Biochemist: What surface does the binder cover on this Salinisphaera protein of universal stress protein family 3?

Structural biologist: A largely hydrophobic patch formed by a helix, the neighbouring strand and nearby loops. Every structure and outcome here is computed, with no binding measured experimentally.

Biochemist: The target's sequence is MSREILVPLDLSQPDSIELALPYAVQWARARDASVHLVTVLPDINAGMYPYVAVEATEESRQSAQDRLDEVAAEHIPADLNSATSVLIGRMPRYLIDEINRTHPDMVVMAAHDPGLADIFLGSVSGAVVGHAHCPVLVIRDPELHR

The starting minibinder is MTEKQKDHVEWIETMVEISLPFKKEYGLPVEEVMFQYENFAHPYYRNYPDDPIIQEALKKAKEELQ

Backbone model:
Amino acid sequence: MSREILVPLDLSQPDSIELALPYAVQWARARDASVHLVTVLPDINAGMYPYVAVEATEESRQSAQDRLDEVAAEHIPADLNSATSVLIGRMPRYLIDEINRTHPDMVVMAAHDPGLADIFLGSVSGAVVGHAHCPVLVIRDPELHR
Amino acid sequence: MTEKQKDHVEWIETMVEISLPFKKEYGLPVEEVMFQYENFAHPYYRNYPDDPIIQEALKKAKEELQ
């Protein structure tokens, strides 16, 4: 059974990527695991104008895939196995379902909601912690700690 | 120790090993490192927070993170 560190990424938040991936790499080494980067795109416009939504969704998916591949190449050392996936669905439910379907060894993610949530995890990371069947590590920006 | 206790103790020991360089690099207080794991880490800890074997491992981890 291969071990996997799952790293959900918000590609609109590059600081979150820089926070999470160094931890994921070190945990992957300690657990003898691969690193799996995932991002979830919203399912917008899917029911109203199908032909418009299909073209916009495909371009958005490919752009996200290219960016995710760049992130993997930039941040995951070549001696570690890595994989990338772009998922389309509603957060946080789609991510939680994917975690519990694939059973990763661990989830590593950043909390990227620094506003009034200095004691909160952010809605996505809190939902993952509450429902995941595996360990979850959440990294906060060190300058926004309470 | 049971197999589950041993596994969780090993997770705590790994947490210290991995976290020390990050704590030093980012200037993190011990409380932040413990928060990253106490709220979000291993499901065993969430189910058995009063386990004295786990509590002793956490106390040792906190001392090593000073």

The first candidate is Ile18Leu, in the binder's first helix, where isoleucine rests against target Gln26 and Trp27. Is it likely to be stickier?

Structural biologist: No, likely less sticky. Leucine keeps Trp27 but trades Gln26 for Ala30, so isoleucine's branching may fit this helix face better.

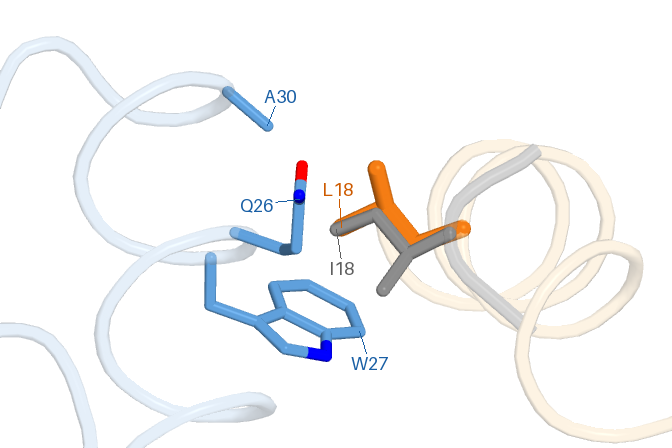
Ile18Leu beside target Gln26, Trp27 and Ala30, with the old side chain gray, the new orange and the target blue. In every panel, a dashed line is a polar contact in that particular model; some don't hold up in repeat predictions, and the text doesn't count them.

Biochemist: Binder Thr14 touches target Trp27, loop residue Leu28 touches Pro142, and Arg46, in the second helix, hydrogen-bonds to Val129's backbone. How do Thr14Ser, Leu28Met and Arg46Ile alter the interaction?

Structural biologist: It is predicted to be greatly diminished, with no reliable placement of the binder. Isoleucine cannot make arginine's side-chain hydrogen bond, but any of the mutations could be responsible.

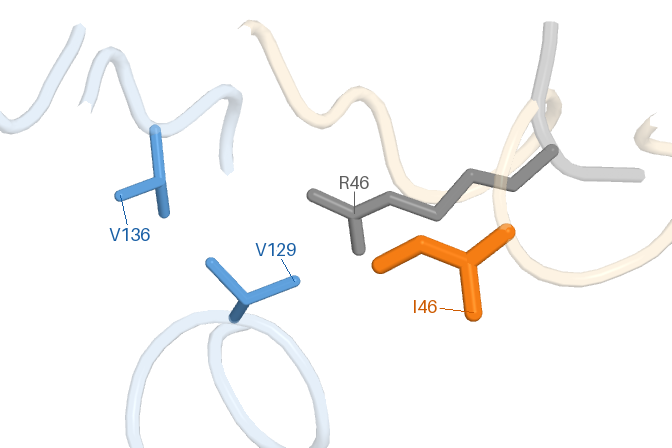
Arg46Ile near target Val129 and Val136.

Biochemist: Next come Trp11Tyr, Tyr37Ile and Phe40Trp. Trp11 contacts target Trp27, Arg31, Met106 and Pro135, while Tyr37 has no consistent partner. Phe40 meets Leu121 and Val129 and pairs backbones with Val136. Tighter or looser?

Structural biologist: Much looser, by prediction, and the docking is uncertain. Tryptophan might crowd position 40, though that mutation isn't isolated.

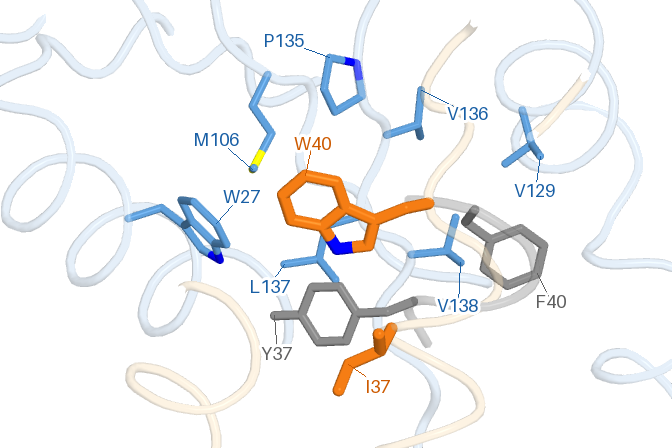
Phe40Trp and Tyr37Ile near target Trp27, Met106 and Pro135 to Val138.

Biochemist: Binder Glu32 forms a salt bridge with target Arg140, and His42 touches Pro135. Would you expect Glu32Arg, Phe40Leu and His42Arg to loosen the hold?

Structural biologist: Yes, the modelled hold loosens greatly. Arg32 bonds to the backbone of target Arg140 and Asp141, Leu40 meets Trp27 and Leu137, and Arg42 meets Val129. The salt bridge and the backbone bonds to Val136 vanish, and either loss could matter.

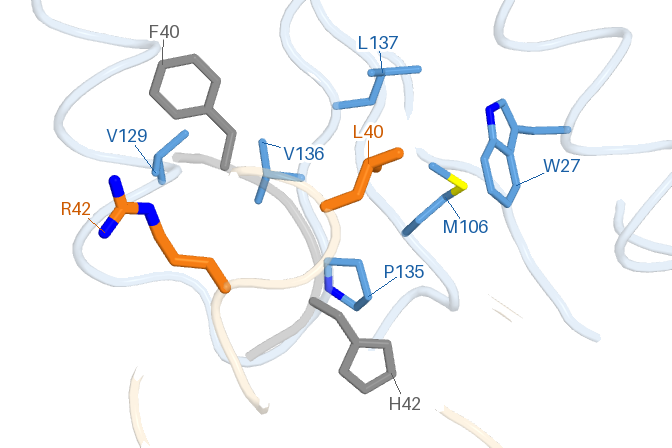
Phe40Leu and His42Arg near target Trp27, Val129 and Pro135 to Leu137, with the old binder superposed on the new pose.

Biochemist: Does Glu32Gln with Arg46Asn, changing the partners of target Arg140 and Val129, outperform the starting design?

Structural biologist: No, it is predicted to underperform badly, without a trustworthy pose. Glutamine lacks the charge and asparagine lacks arginine's reach, so either might cost an anchor.

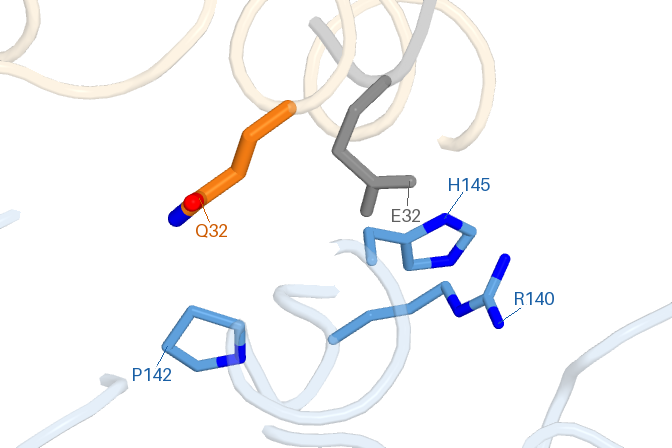
Glu32Gln near target Arg140, Pro142 and His145.

Biochemist: Tyr26, in the binder's first helix, lies against target Pro142. After Tyr26Arg, is binding more or less avid?

Structural biologist: More avid, the prediction suggests, making this the current lead. Arginine keeps Pro142, adds Leu19 and Tyr23, and hydrogen-bonds to the backbone of target Glu18 and Leu19. Its length and hydrogen-bond donors probably help.

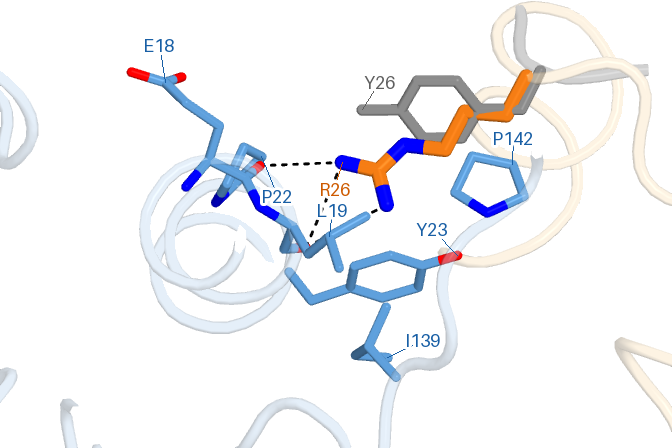
Tyr26Arg among target Glu18, Leu19, Tyr23 and Pro142.

Biochemist: Binder Met15 touches target Trp27, Glu32 engages Arg140 and His145, and Arg46 bonds to the backbone of Val129 and Ala132. Are Met15Gln, Glu32Phe and Arg46His likely to make it stickier?

Structural biologist: No, likely far less sticky, with no dependable binding arrangement. Hydrophobic packing, charge pairing and reach may all suffer, and their effects can't be separated.

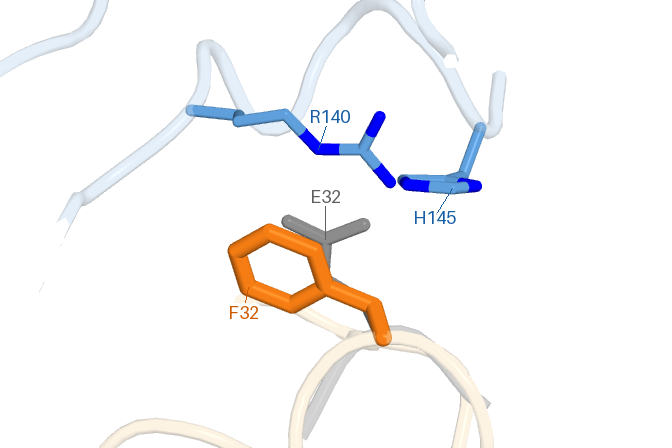
Glu32Phe near target Arg140 and His145, with the variant superposed on the earlier pose.

Biochemist: How do Met15Phe, beside target Trp27, and Phe35Tyr alter the interaction? Phe35, in the second helix, contacts target Leu121 and Arg140.

Structural biologist: The predicted interaction is enhanced, and both carry forward. Phe15 stays on Trp27, while Tyr35 meets Val138 and Arg140. Binder Asn39 gains Val129 and Val138, although Arg26 and Arg46 each lose a backbone bond. Better aromatic packing is plausible, but neither mutation earns sole credit.

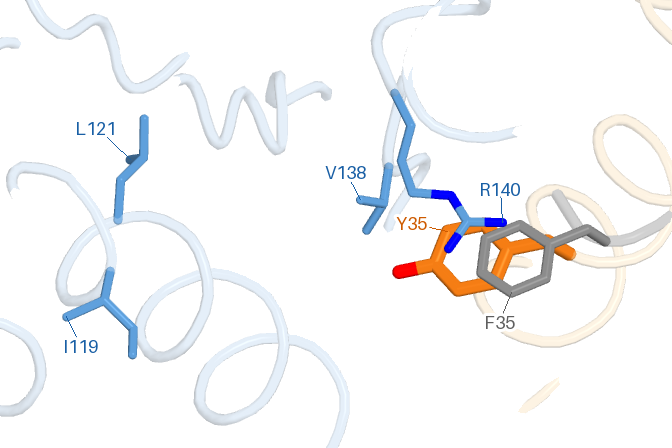
Phe35Tyr near target Leu121, Val138 and Arg140.

Biochemist: Binder Gln36 only grazes target Tyr23 and Leu137 to Ile139. Is Gln36Glu tighter or looser than the current lead?

Structural biologist: Far looser, as modelled. Glutamate brushes Val138 and Arg140, and binder Asn39 loses Val129. Such light contacts explain little, but a charge may be costly beside this hydrophobic strand.

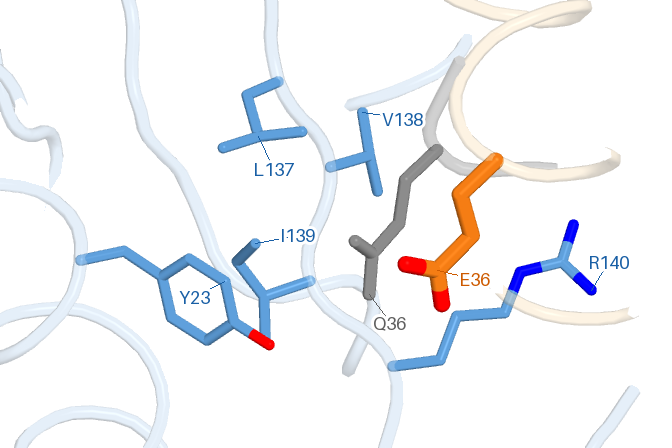
Gln36Glu near target Tyr23 and Leu137 to Arg140.

Biochemist: Binder Trp11 touches target Trp27, Arg31, Asp105, Met106 and Pro135. Phe22 touches Pro22, Tyr23 and Gln26, and Pro43 touches Cys134. Would Trp11Met, Phe22Met and Pro43Val loosen the hold?

Structural biologist: No, they are predicted to tighten it, giving a new lead. Met11 keeps the same partners, Met22 retains only Tyr23, and Val43 spans His133 to Pro135. Binder Asp7 gains a salt bridge with target Arg31. Valine's wider coverage may help, though it isn't tested alone.

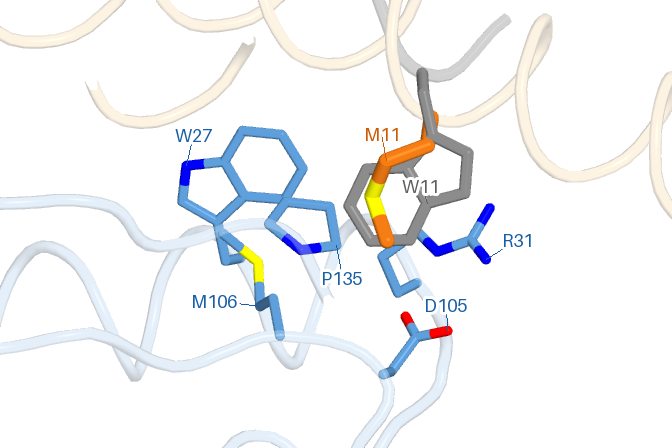
Trp11Met among target Trp27, Arg31, Asp105, Met106 and Pro135.

Biochemist: Binder Glu32 now contacts target Arg140 and Pro142, and Tyr44 rests on Pro135. Does Glu32Asp with Tyr44Phe outperform the current lead?

Structural biologist: No, they perform alike in prediction, so the lead stays. Aspartate loses Pro142 but keeps the salt bridge, and phenylalanine keeps Pro135. The charge and the ring apparently suffice.

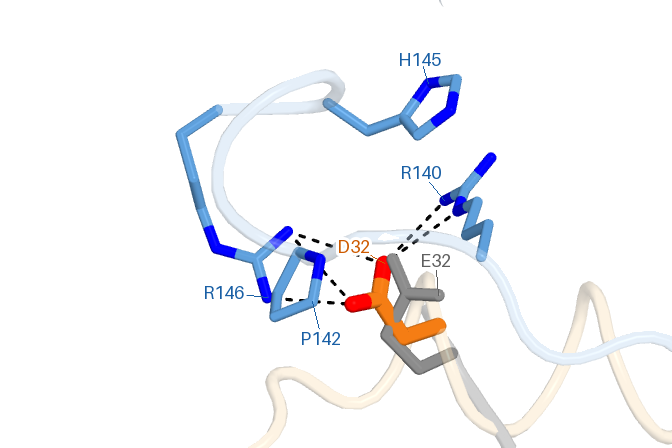
Glu32Asp near target Arg140, Pro142, His145 and Arg146.

Biochemist: Gln36 now hydrogen-bonds to target Tyr23 and touches Leu137, Asn39 meets Val129 and Val138, and Asn47 skims His133. After Gln36Leu, Asn39Leu and Asn47His, is binding more or less avid?

Structural biologist: Less avid, the model suggests. Leu36 makes only glancing contacts, Leu39 swaps Val129 for Leu121, and His47 skims Ala132. Losing the Tyr23 hydrogen bond may contribute, but three things change together.

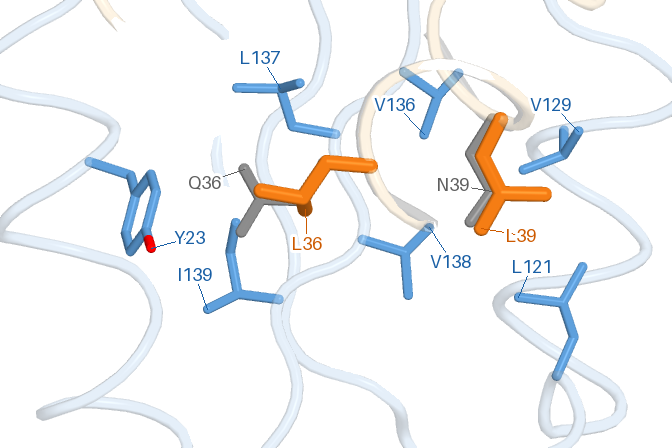
Asn39Leu and Gln36Leu near target Tyr23, Leu121, Val129 and Val138.

Biochemist: Met11 sits among target Trp27, Arg31, Asp105, Met106 and Pro135. Is Met11Trp likely to be stickier?

Structural biologist: No, likely about the same, and methionine stays. Tryptophan gains target Arg3 and loses Pro135. This suggests the earlier improvement owes more to Met22, Val43 or both.

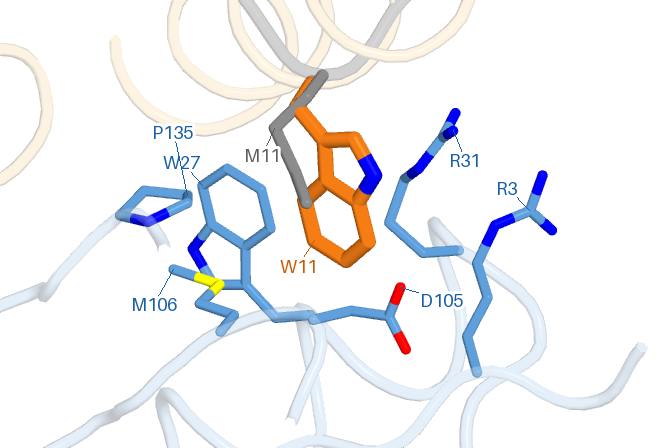
Met11Trp near target Arg3, Trp27, Arg31 and Met106.

Biochemist: Binder His42 now leans on target Val129. How does His42Trp alter the interaction?

Structural biologist: It leaves the predicted interaction essentially unaltered, so it isn't kept. The larger ring still meets only Val129, and binder Arg46 loses its bond there. Extra bulk seems to find nothing more to grip.

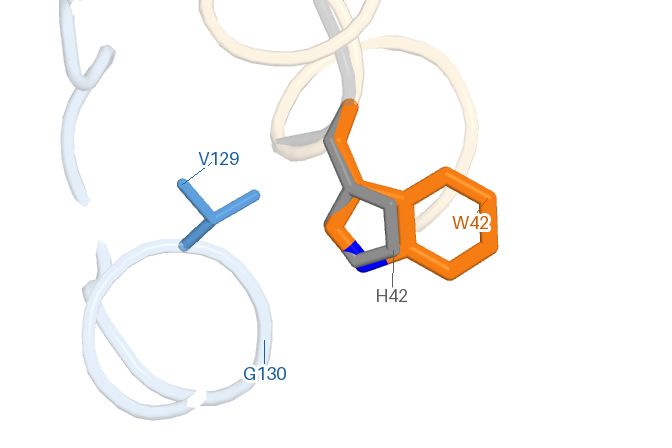
His42Trp beside target Val129 and Gly130.

Biochemist: Is Met11Leu, again in the site around target Trp27 and Met106, tighter or looser?

Structural biologist: Neither, as computed affinity roughly matches the current lead's, which stays. Leucine touches only Arg31, so the contacts don't explain the tie. This position seems to accept several hydrophobic shapes.

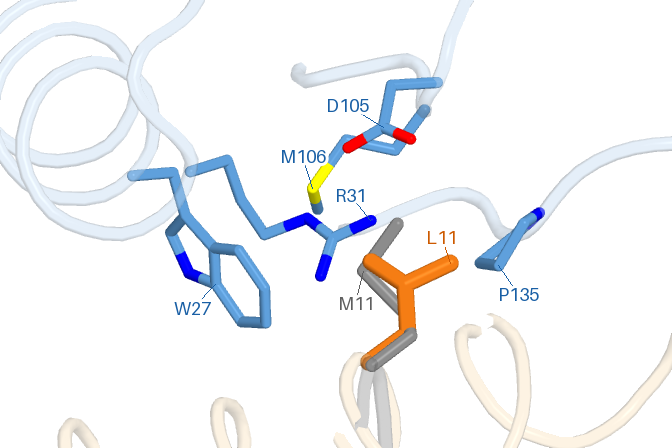
Met11Leu near target Trp27, Arg31 and Met106.

Biochemist: Glu32 pairs with target Arg140, and Gln36 engages Tyr23 and Leu137. Would Glu32Asp with Gln36Asn loosen the hold?

Structural biologist: Yes, it is expected to loosen. Asp32 bridges to Arg140 and Arg146, while Asn36 keeps Leu137 but loses Tyr23. Since aspartate is tolerated in the earlier candidate, the shorter amide is the likelier cause.

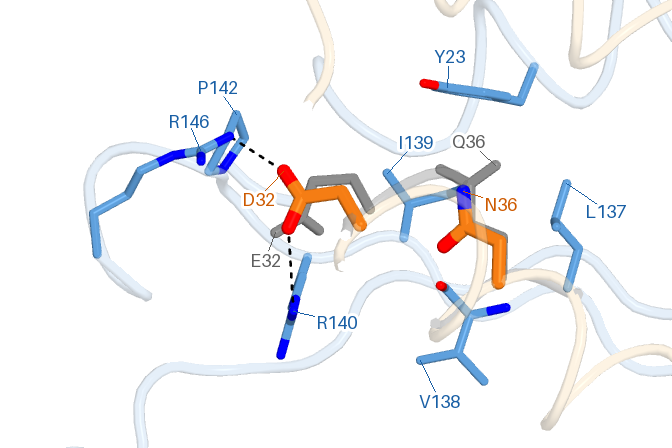
Glu32Asp and Gln36Asn near target Tyr23, Leu137, Arg140 and Arg146.

Biochemist: Which design comes out best overall?

Structural biologist: The one combining Trp11Met, Met15Phe, Phe22Met, Tyr26Arg, Phe35Tyr and Pro43Val. It is predicted to bind far better than the start, with a confidently modelled interface. Its sequence is MTEKQKDHVEMIETFVEISLPMKKERGLPVEEVMYQYENFAHVYYRNYPDDPIIQEALKKAKEELQ

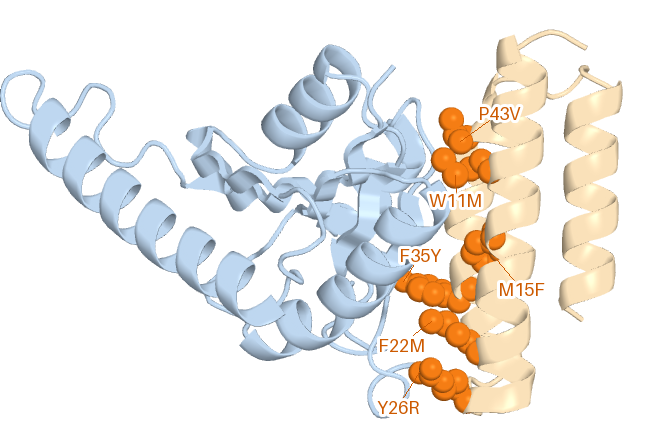
The final complex, with the target pale blue, the binder pale orange and the changed side chains as orange spheres.

Biochemist: So what does this target want from a binder?

Structural biologist: The predictions favor hydrophobic packing around target Trp27, from binder Phe15, Ile18 and Phe40, with latitude at position 11. Along the target's strand and adjoining loop, they favor Phe40's backbone pairing with Val136, Tyr35 on Val138, and Val43 and an aromatic residue at 44 on Pro135.

Polar positions matter too: an acid at binder position 32 for target Arg140, glutamine at 36 for Tyr23, and arginine at 46 for the backbone around Val129. Arginine at 26 also helps, though its contacts vary between models.

The predictions argue against leucine at 18 and glutamate at 36, and probably against shorter or nonpolar residues at 36. Removing the acid at 32 or replacing Phe40 or Arg46 also looks risky, although that evidence comes only from combined mutations.